User: The target is the DUF4296 domain-containing protein from unclassified Bacteroidota.

Target sequence: MKDKLKYIIFSILICCLFACSQNKDNLKKKQSPYILNRDSMINILVDIHLAEAYISYMQNKTANIKSTTKATYDSLLKRHNITIEILDSNLYYYASKPKELENMYQEVIMKITQK

Starting binder sequence: MKEFIRKLVELAVKGDDPEAREEFKKSLEEFAKSQSEEDYERAKEILKKINKDSSPLELASILADFIAVFLLSKE

Predicted structure:
Amino acid sequence: MKDKLKYIIFSILICCLFACSQNKDNLKKKQSPYILNRDSMINILVDIHLAEAYISYMQNKTANIKSTTKATYDSLLKRHNITIEILDSNLYYYASKPKELENMYQEVIMKITQK
Amino acid sequence: MKEFIRKLVELAVKGDDPEAREEFKKSLEEFAKSQSEEDYERAKEILKKINKDSSPLELASILADFIAVFLLSKE
């Protein structure tokens, strides 16, 4: 019935909904083609899992984990040429299709394994 | 390693089956215990996310986290 999925991947999205959900997105509707294609999203998911592993590794090795987290995600966003708003929108979009996202994760897992 | 990962993917796809979910968790825990103590401690945080309500998608995400942790530890 209720998936705990929302607590693992989606809780970050839910947390952001109240804080940034209405941030100027009604001024200019420039979010046309904001749905990343499947392959792009797979590569981003790969980098998210690698980023989270790096942050976890650094948690006991730095006094400034918040700065490390921000820098890591800023680099990820820049590498993929997306904004945090675009990433959040696409995480939400693909999360609404859990069977498709599950299939995409098979490729995510394979790509991580190859590294 | 490829066969180990393939088996885990098959178990994750069957993640609605309690036996498959328990085998998934047990396999990952056994692998983690064969590694260094530092790697095992980091893996434990990931393995705690596996519970009786975990979905196939959640198990796949957990597997991705697990693999990423051990790749970085091998640098």

The structures here are predicted and the binding outcomes are computer estimates drawn from those modelled interfaces; nobody has measured either. Take the first round, P56G/A60I. One swap strips a side chain away, the other enlarges one. What happens?

Advisor: Computed binding goes down. Both positions are on the binder's helix 4, P56 near its start and A60 one turn further along. P56 rests against the target's E102, and G56, with no side chain, keeps only a trace of that contact. I60 does reach more of the target than A60 did, adding E102 and I109 to Y105. Elsewhere, though, the binder's E38 loses its salt bridge to the target's K61, and S61 loses Y105. A likely reading is that the extra contact from I60 doesn't make up for the other losses, but the round can't say which swap is responsible. The starting design stays the baseline.

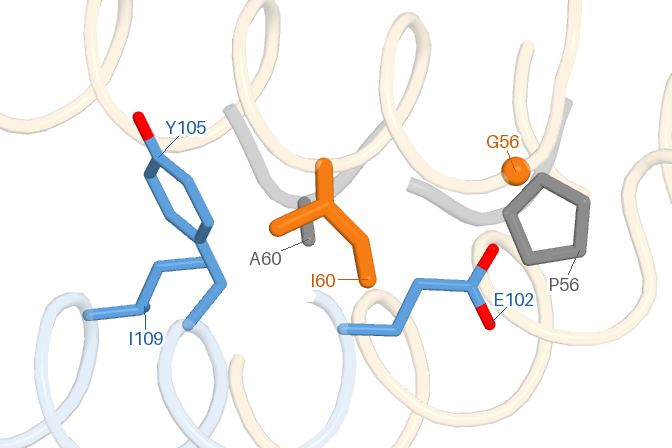
P56G and A60I in the binder, old side chains gray and new ones orange, with the target's E102, Y105 and I109 in blue. Dashes in these pictures mark polar contacts in a single prediction; the text counts only contacts that most of the models share.

User: The next round goes back to position 56 alone, with P56H. Does a polar ring suit that spot beside E102?

Advisor: It is expected to hurt, and by a large margin. The proline sits against the target's E102 in the baseline, while with H56 the model no longer places the binder reliably, so there are no new contacts to compare. Because this is a single swap, the predicted loss belongs to the histidine. Why it costs so much, the contacts don't show. The baseline is unchanged.

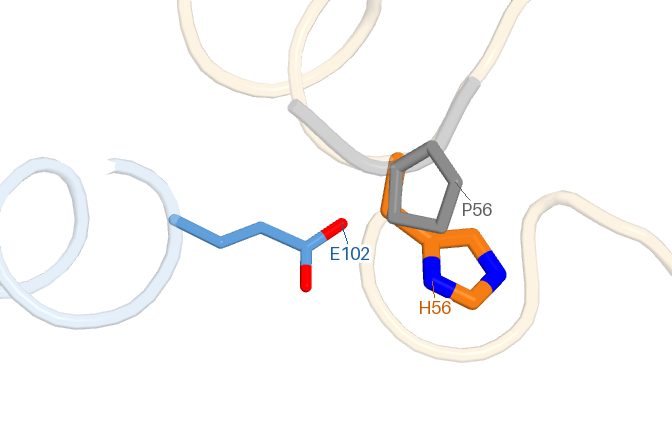
P56H in the binder, with the target's E102.

User: Then four swaps together on helix 4: A60M/S61H/A64L/D65Y. All four side chains get bigger. How does that fare?

Advisor: Computed binding falls sharply. In the baseline these residues form a compact patch: A60 and S61 lie against the target's Y105, A64 touches both H49 and Y105, and D65 makes a hydrogen bond to H49. With the swaps in place, no dependable arrangement is predicted. Four larger side chains at once may simply be too much bulk for this stretch, though nothing here singles out any one of them. The baseline carries on as before.

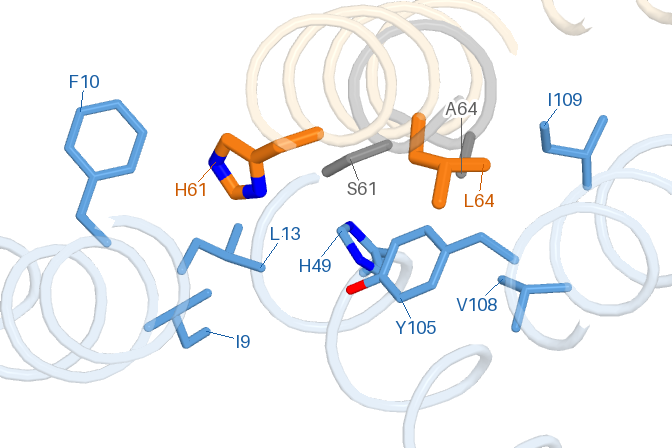
A64L and S61H in the binder, with the target's I9, F10, L13, H49, Y105, V108 and I109.

User: Another four-part round: P56D/D65E/L71M/L72E. It is a mix of acidic swaps and one hydrophobic exchange. Which way does it go?

Advisor: Down again, and by a lot. P56 starts out against the target's E102, D65 is hydrogen-bonded to H49, L71 covers I112 and K115, and L72 lies against A53 and Y54. None of these contacts can be traced in the variant, whose pose is unreliable. One plausible problem is charge, since D56 would bring a negative group towards the already negative E102. The other three swaps could matter as much, because the four were only tried together. The baseline stays put.

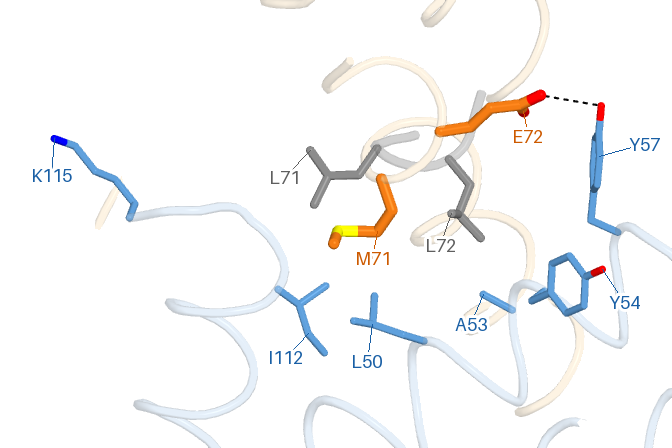
L71M and L72E in the binder, with the target's L50, A53, Y54, Y57, I112 and K115.

User: Now a small change, E58D, which keeps the charge and shortens the side chain. What is the effect?

Advisor: Essentially none; computed binding holds level. E58, near the start of helix 4, only grazes the target's L5, and D58 has no lasting contact at all. The salt bridge between the binder's E38 and the target's K61 also drops out of this model, yet the estimate hardly moves. Position 58 probably carries little of the interface. With no gain to keep, E58 remains in the baseline.

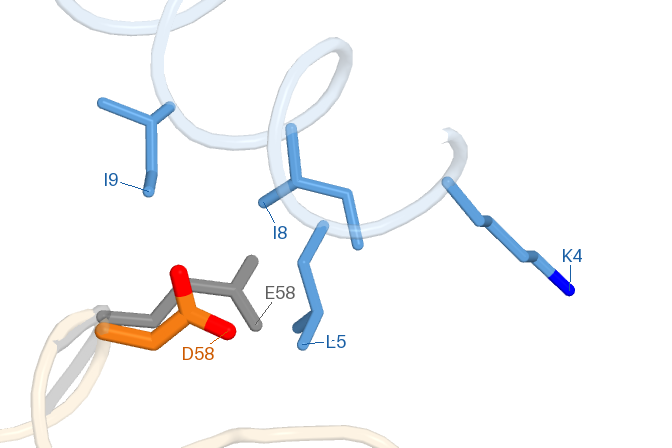
E58D in the binder, with the target's K4, L5, I8 and I9.

User: Next is A68S, also on helix 4. The side chain stays small but gains a hydroxyl. Does the target accept it?

Advisor: The prediction says no, emphatically: computed binding drops by a large amount. A68 nestles against the target's L50, a purely hydrophobic neighbour. With serine there, the model can't settle on a trustworthy pose. The hydroxyl may be a poor match for a greasy contact, and this swap was made alone, so the predicted penalty is its own. A68 stays in the baseline.

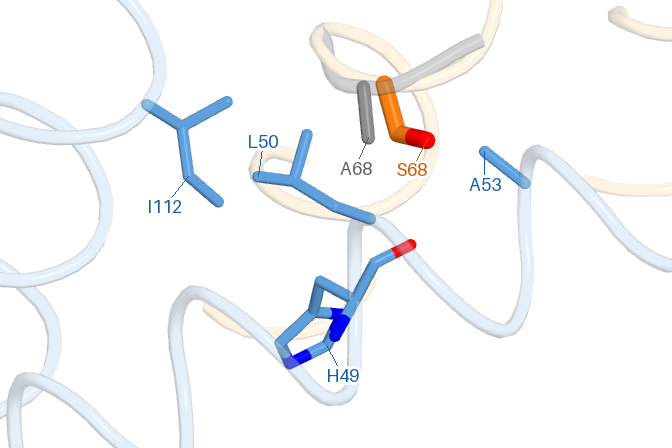
A68S in the binder, laid onto the earlier design's pose, with the target's H49, L50, A53 and I112.

User: Moving to helix 1, the round is V13K, a hydrophobic residue replaced by a positively charged one. What does that do?

Advisor: Computed binding goes up. V13 lies at the rim of the contact area, lightly touching the target's E102 and Q106, and K13 touches the same two residues just as lightly. The contact list therefore explains little. A reasonable inference is that a positive charge is better company for the acidic E102 than valine is. V13K is carried forward, and the design containing it is now the baseline.

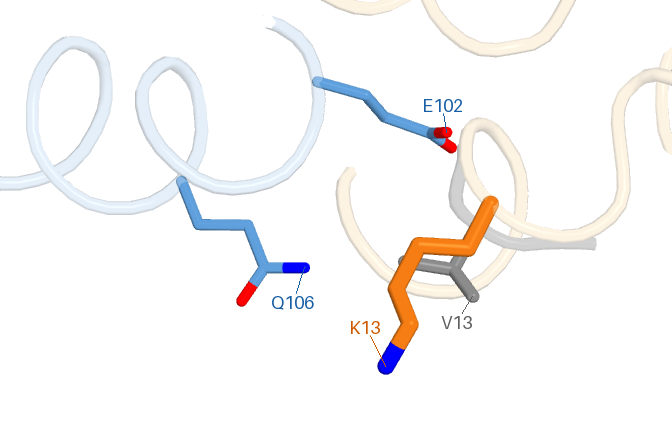
V13K in the binder, with the target's E102 and Q106.

User: On top of that comes V9I/L72I, two exchanges among hydrophobic residues, one on helix 1 and one on helix 4. Do they matter?

Advisor: They are expected to help. V9 rests on the target's I109, and I9 covers Q106 and M110 as well. At the far end of helix 4, L72 lies against A53 and Y54, and I72 keeps both while adding Y57. The wider hydrophobic coverage at both sites probably contributes, but the round doesn't divide the credit. Both swaps join V13K in the new baseline.

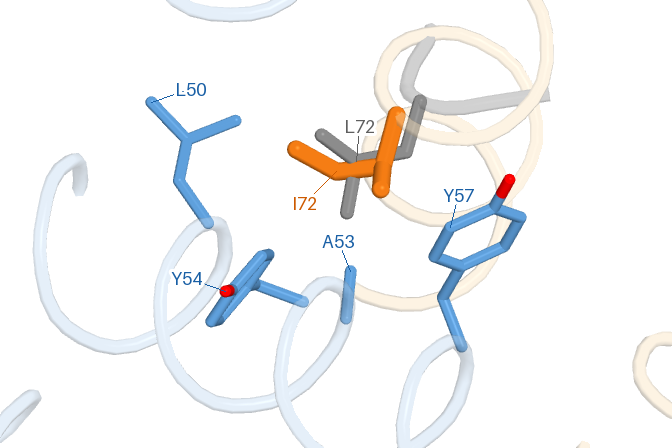
L72I in the binder, with the target's L50, A53, Y54 and Y57.

User: The following round is I9V/P56L. It returns position 9 to valine and puts a leucine at 56. What is the result?

Advisor: Computed binding goes down. V9 keeps I109 but gives up Q106 and M110. Meanwhile L56 sits more firmly on the target's E102 than the proline did, and the binder's I5 picks up T113. Those gains don't rescue the estimate. The coverage lost at position 9 is a likely part of the reason, though P56L came along with it and may share the blame. I9 and P56 both stay in the baseline.

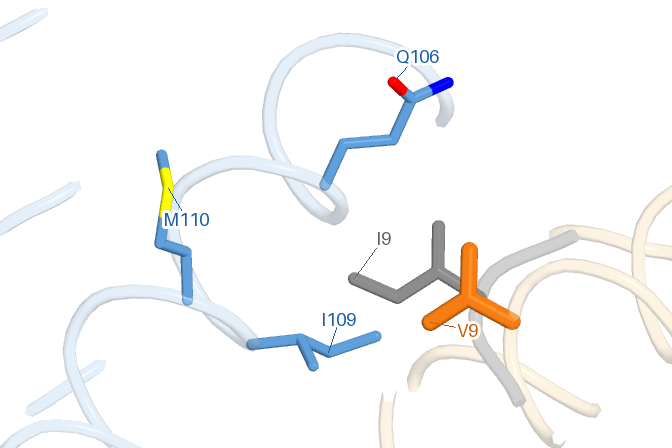
I9V in the binder, with the target's Q106, I109 and M110.

User: Here is a broader set: K49R/A60L/L71E/E75Q. It includes a larger hydrophobic at 60 and an acid in place of leucine at 71. How does it come out?

Advisor: Computed binding rises. L60 holds on to the target's Y105 and adds E102 and I109. E71 still lies against I112, exchanging K115 for T113. R49 and Q75 have no lasting contact, and neither did the residues they replace. Nearby, I5 gains M110 and I67 gains T113. The broader hydrophobic reach of L60 is a plausible contributor, but the four swaps arrive together and none can claim the gain. All four enter the baseline.

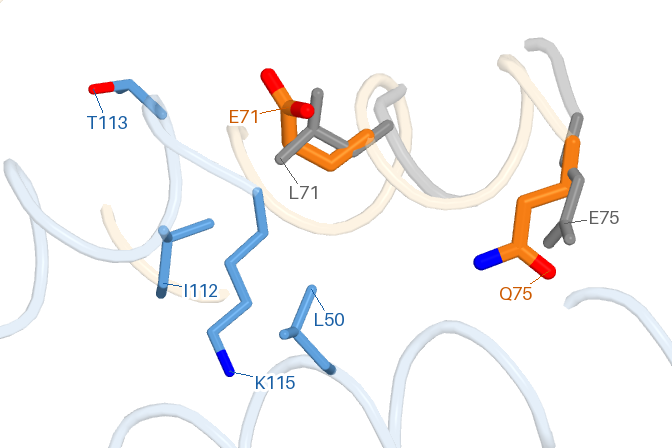
L71E and E75Q in the binder, with the target's L50, I112, T113 and K115.

User: Now L60A/A64N, which shrinks position 60 again and makes 64 polar. Where does the prediction land?

Advisor: Lower than the baseline. A60 touches only Y105, so E102 and I109 are lost at that position. N64 looks busy by comparison: it keeps H49 and Y105, reaches I109 and I112, and makes a hydrogen bond to the backbone of I109. Around it, I5 gains I109, K2 loses M110, and I67 gives up I112 and T113 for I109. The added hydrogen bond evidently isn't enough, perhaps because hydrophobic cover is lost at 60, although the pair was not separated. L60 and A64 remain.

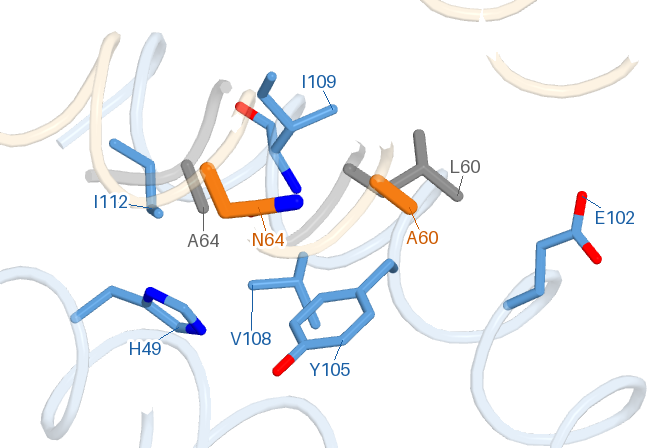
A64N and L60A in the binder, with the target's H49, E102, Y105, V108, I109 and I112.

User: Helix 1 again, with E10H/K13F. An aromatic ring now takes the place of the lysine at 13. Better or worse?

Advisor: Worse, by the computed estimate. H10 has no steady partner on the target, just like E10 before it. F13 actually makes firmer contact than K13, lying against E102 and Q106 where the lysine only brushes Q106. More contact does not mean better predicted binding here. The loss of a positive charge close to E102 may be why, with the caveat that E10H was changed too. The baseline keeps E10 and K13.

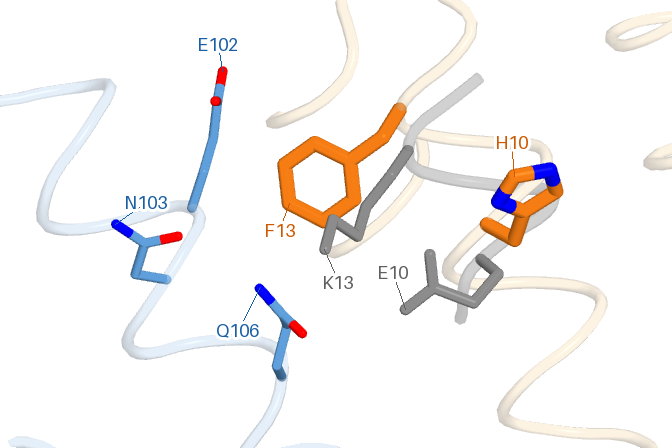
K13F and E10H in the binder, with the target's E102, N103 and Q106.

User: What about E58R/S61V, a charge reversal beside a polar-to-hydrophobic swap?

Advisor: No real difference: computed binding stays about where it was. V61 lies against the target's Y105 much as S61 did, and position 58 is without a lasting contact either way. The binder's L57 does lose Y105, at no visible cost. Keeping the contact with Y105 may be what makes valine tolerable at 61. Neither swap is carried forward.

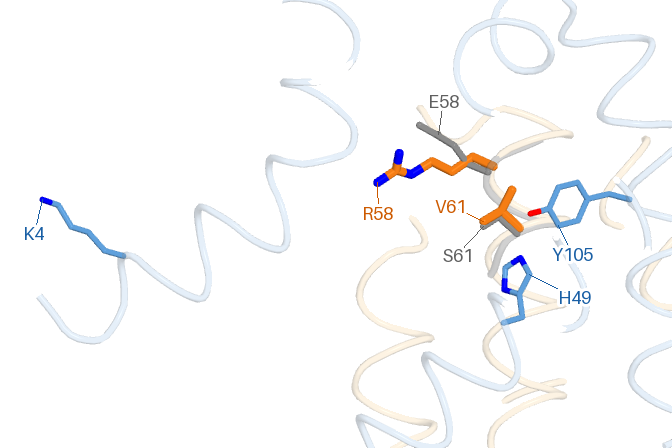
S61V and E58R in the binder, with the target's K4, H49 and Y105.

User: Next, on helix 3, R42Y. Can an aromatic side chain do the arginine's job?

Advisor: Not according to the model, where computed binding goes down. R42 lies against the target's Y57. Y42 spreads itself over S56, Y57 and N60 but touches each only lightly. Trading one firm contact for three faint ones looks like a poor exchange, and no other swap clouds the result. R42 stays.

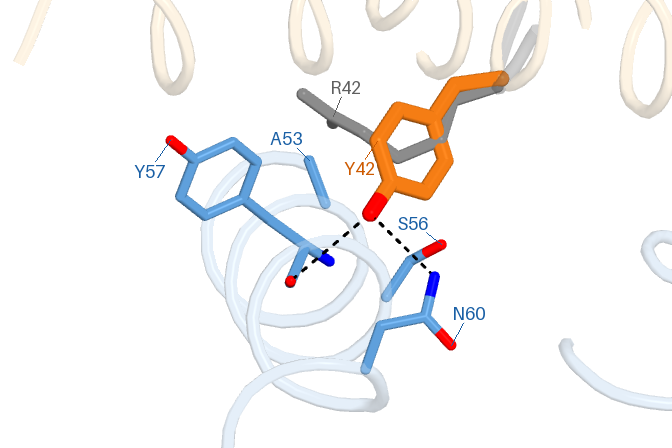
R42Y in the binder, with the target's A53, S56, Y57 and N60.

User: And R42Q at the same position, which is polar but uncharged?

Advisor: That is expected to hurt as well. Q42 is shorter than arginine and has no lasting contact with the target, so the hold on Y57 disappears. Taken with the tyrosine result, this suggests that firm contact with Y57 is what position 42 supplies. The baseline still has R42.

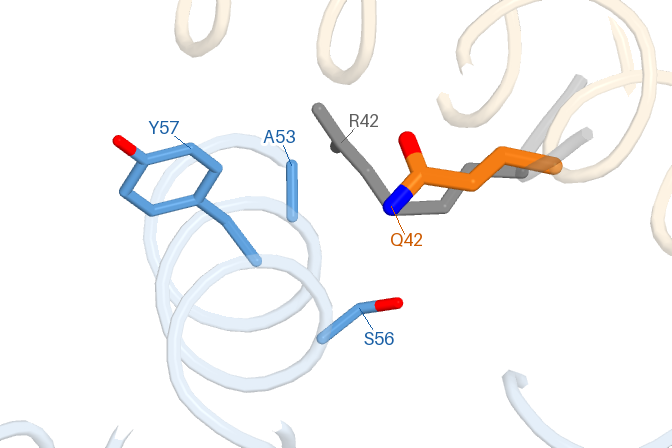
R42Q in the binder, with the target's A53, S56 and Y57.

User: Back on helix 4, the round is L60F/I67V. One hydrophobic side chain becomes an aromatic ring, the other gets smaller. What changes?

Advisor: The contacts shift, but computed binding is roughly level. F60 keeps E102 and Y105 and trades I109 for Q106, while V67 holds the same I112 and T113 as I67. Further off, I9 loses I109, and E71 moves from I112 and T113 to L50 and K115. Gains and losses seem to cancel, which suggests these sites accept more than one hydrophobic shape. L60 and I67 stay in the baseline.

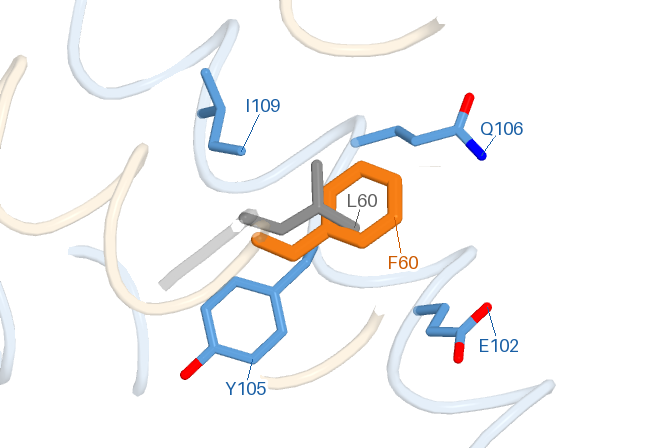
L60F in the binder, with the target's E102, Y105, Q106 and I109.

User: Then D65L, an acid replaced by a hydrophobic residue of similar size. How does it do?

Advisor: Computed binding goes down. D65 makes a hydrogen bond to the target's H49, which leucine cannot do. L65 lies against E52 and A53 instead, and V69 gains A53, but I5 loses M110, and both I67 and E71 lose T113. Losing the polar partner for H49 is the likeliest cause. D65 is kept.

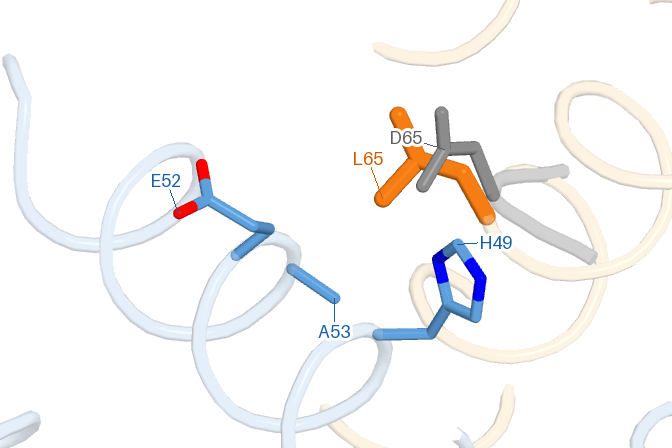
D65L in the binder, with the target's H49, E52 and A53.

User: So which design stands at the end?

Advisor: The best is the baseline that has stood since K49R/A60L/L71E/E75Q, which also carries V13K and V9I/L72I. Its computed binding is far better than the starting design's, and its modelled interface is a confident one.

Final binder sequence: MKEFIRKLIELAKKGDDPEAREEFKKSLEEFAKSQSEEDYERAKEILKRINKDSSPLELLSILADFIAVFEISKQ

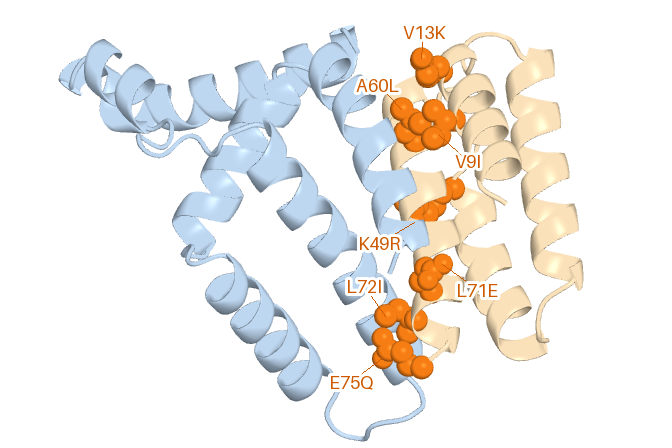
The whole final complex, target pale blue and binder pale orange, with the side chains that differ from the start shown as orange spheres.

User: What does this target want from a binder, then?

Advisor: The predictions favor a hydrophobic face on helix 4, backed by helix 1. L57 and L60 cover the area around E102 and Y105, L63 and I67 follow the target's last helix through I109 and I112, and I72 reaches A53, Y54 and Y57. Position 60 does well with leucine or phenylalanine, while the return to alanine came with a lower estimate, in company with A64N. On helix 1, I9 looks preferable to valine, though neither test of it was made alone.

Small size matters at 68, where A68 meets L50 and even serine is predicted to be very costly. A64 is best left alone too, though both of its replacements were tested alongside other swaps.

A few polar residues have clear roles. D65 pairs with H49, and leucine there is expected to hurt. R42 holds Y57, and neither tyrosine nor glutamine replaces it. A lysine at 13 helps, plausibly because E102 is acidic. E71 belongs to the best design, but its own share of the gain is unknown.

As for what to avoid, the predictions disfavor histidine at 56, and no replacement for P56 has come with a gain. They also warn against judging a swap by its contacts alone: F13 and N64 both touched more of the target in designs with lower estimates. Position 58 appears free to vary.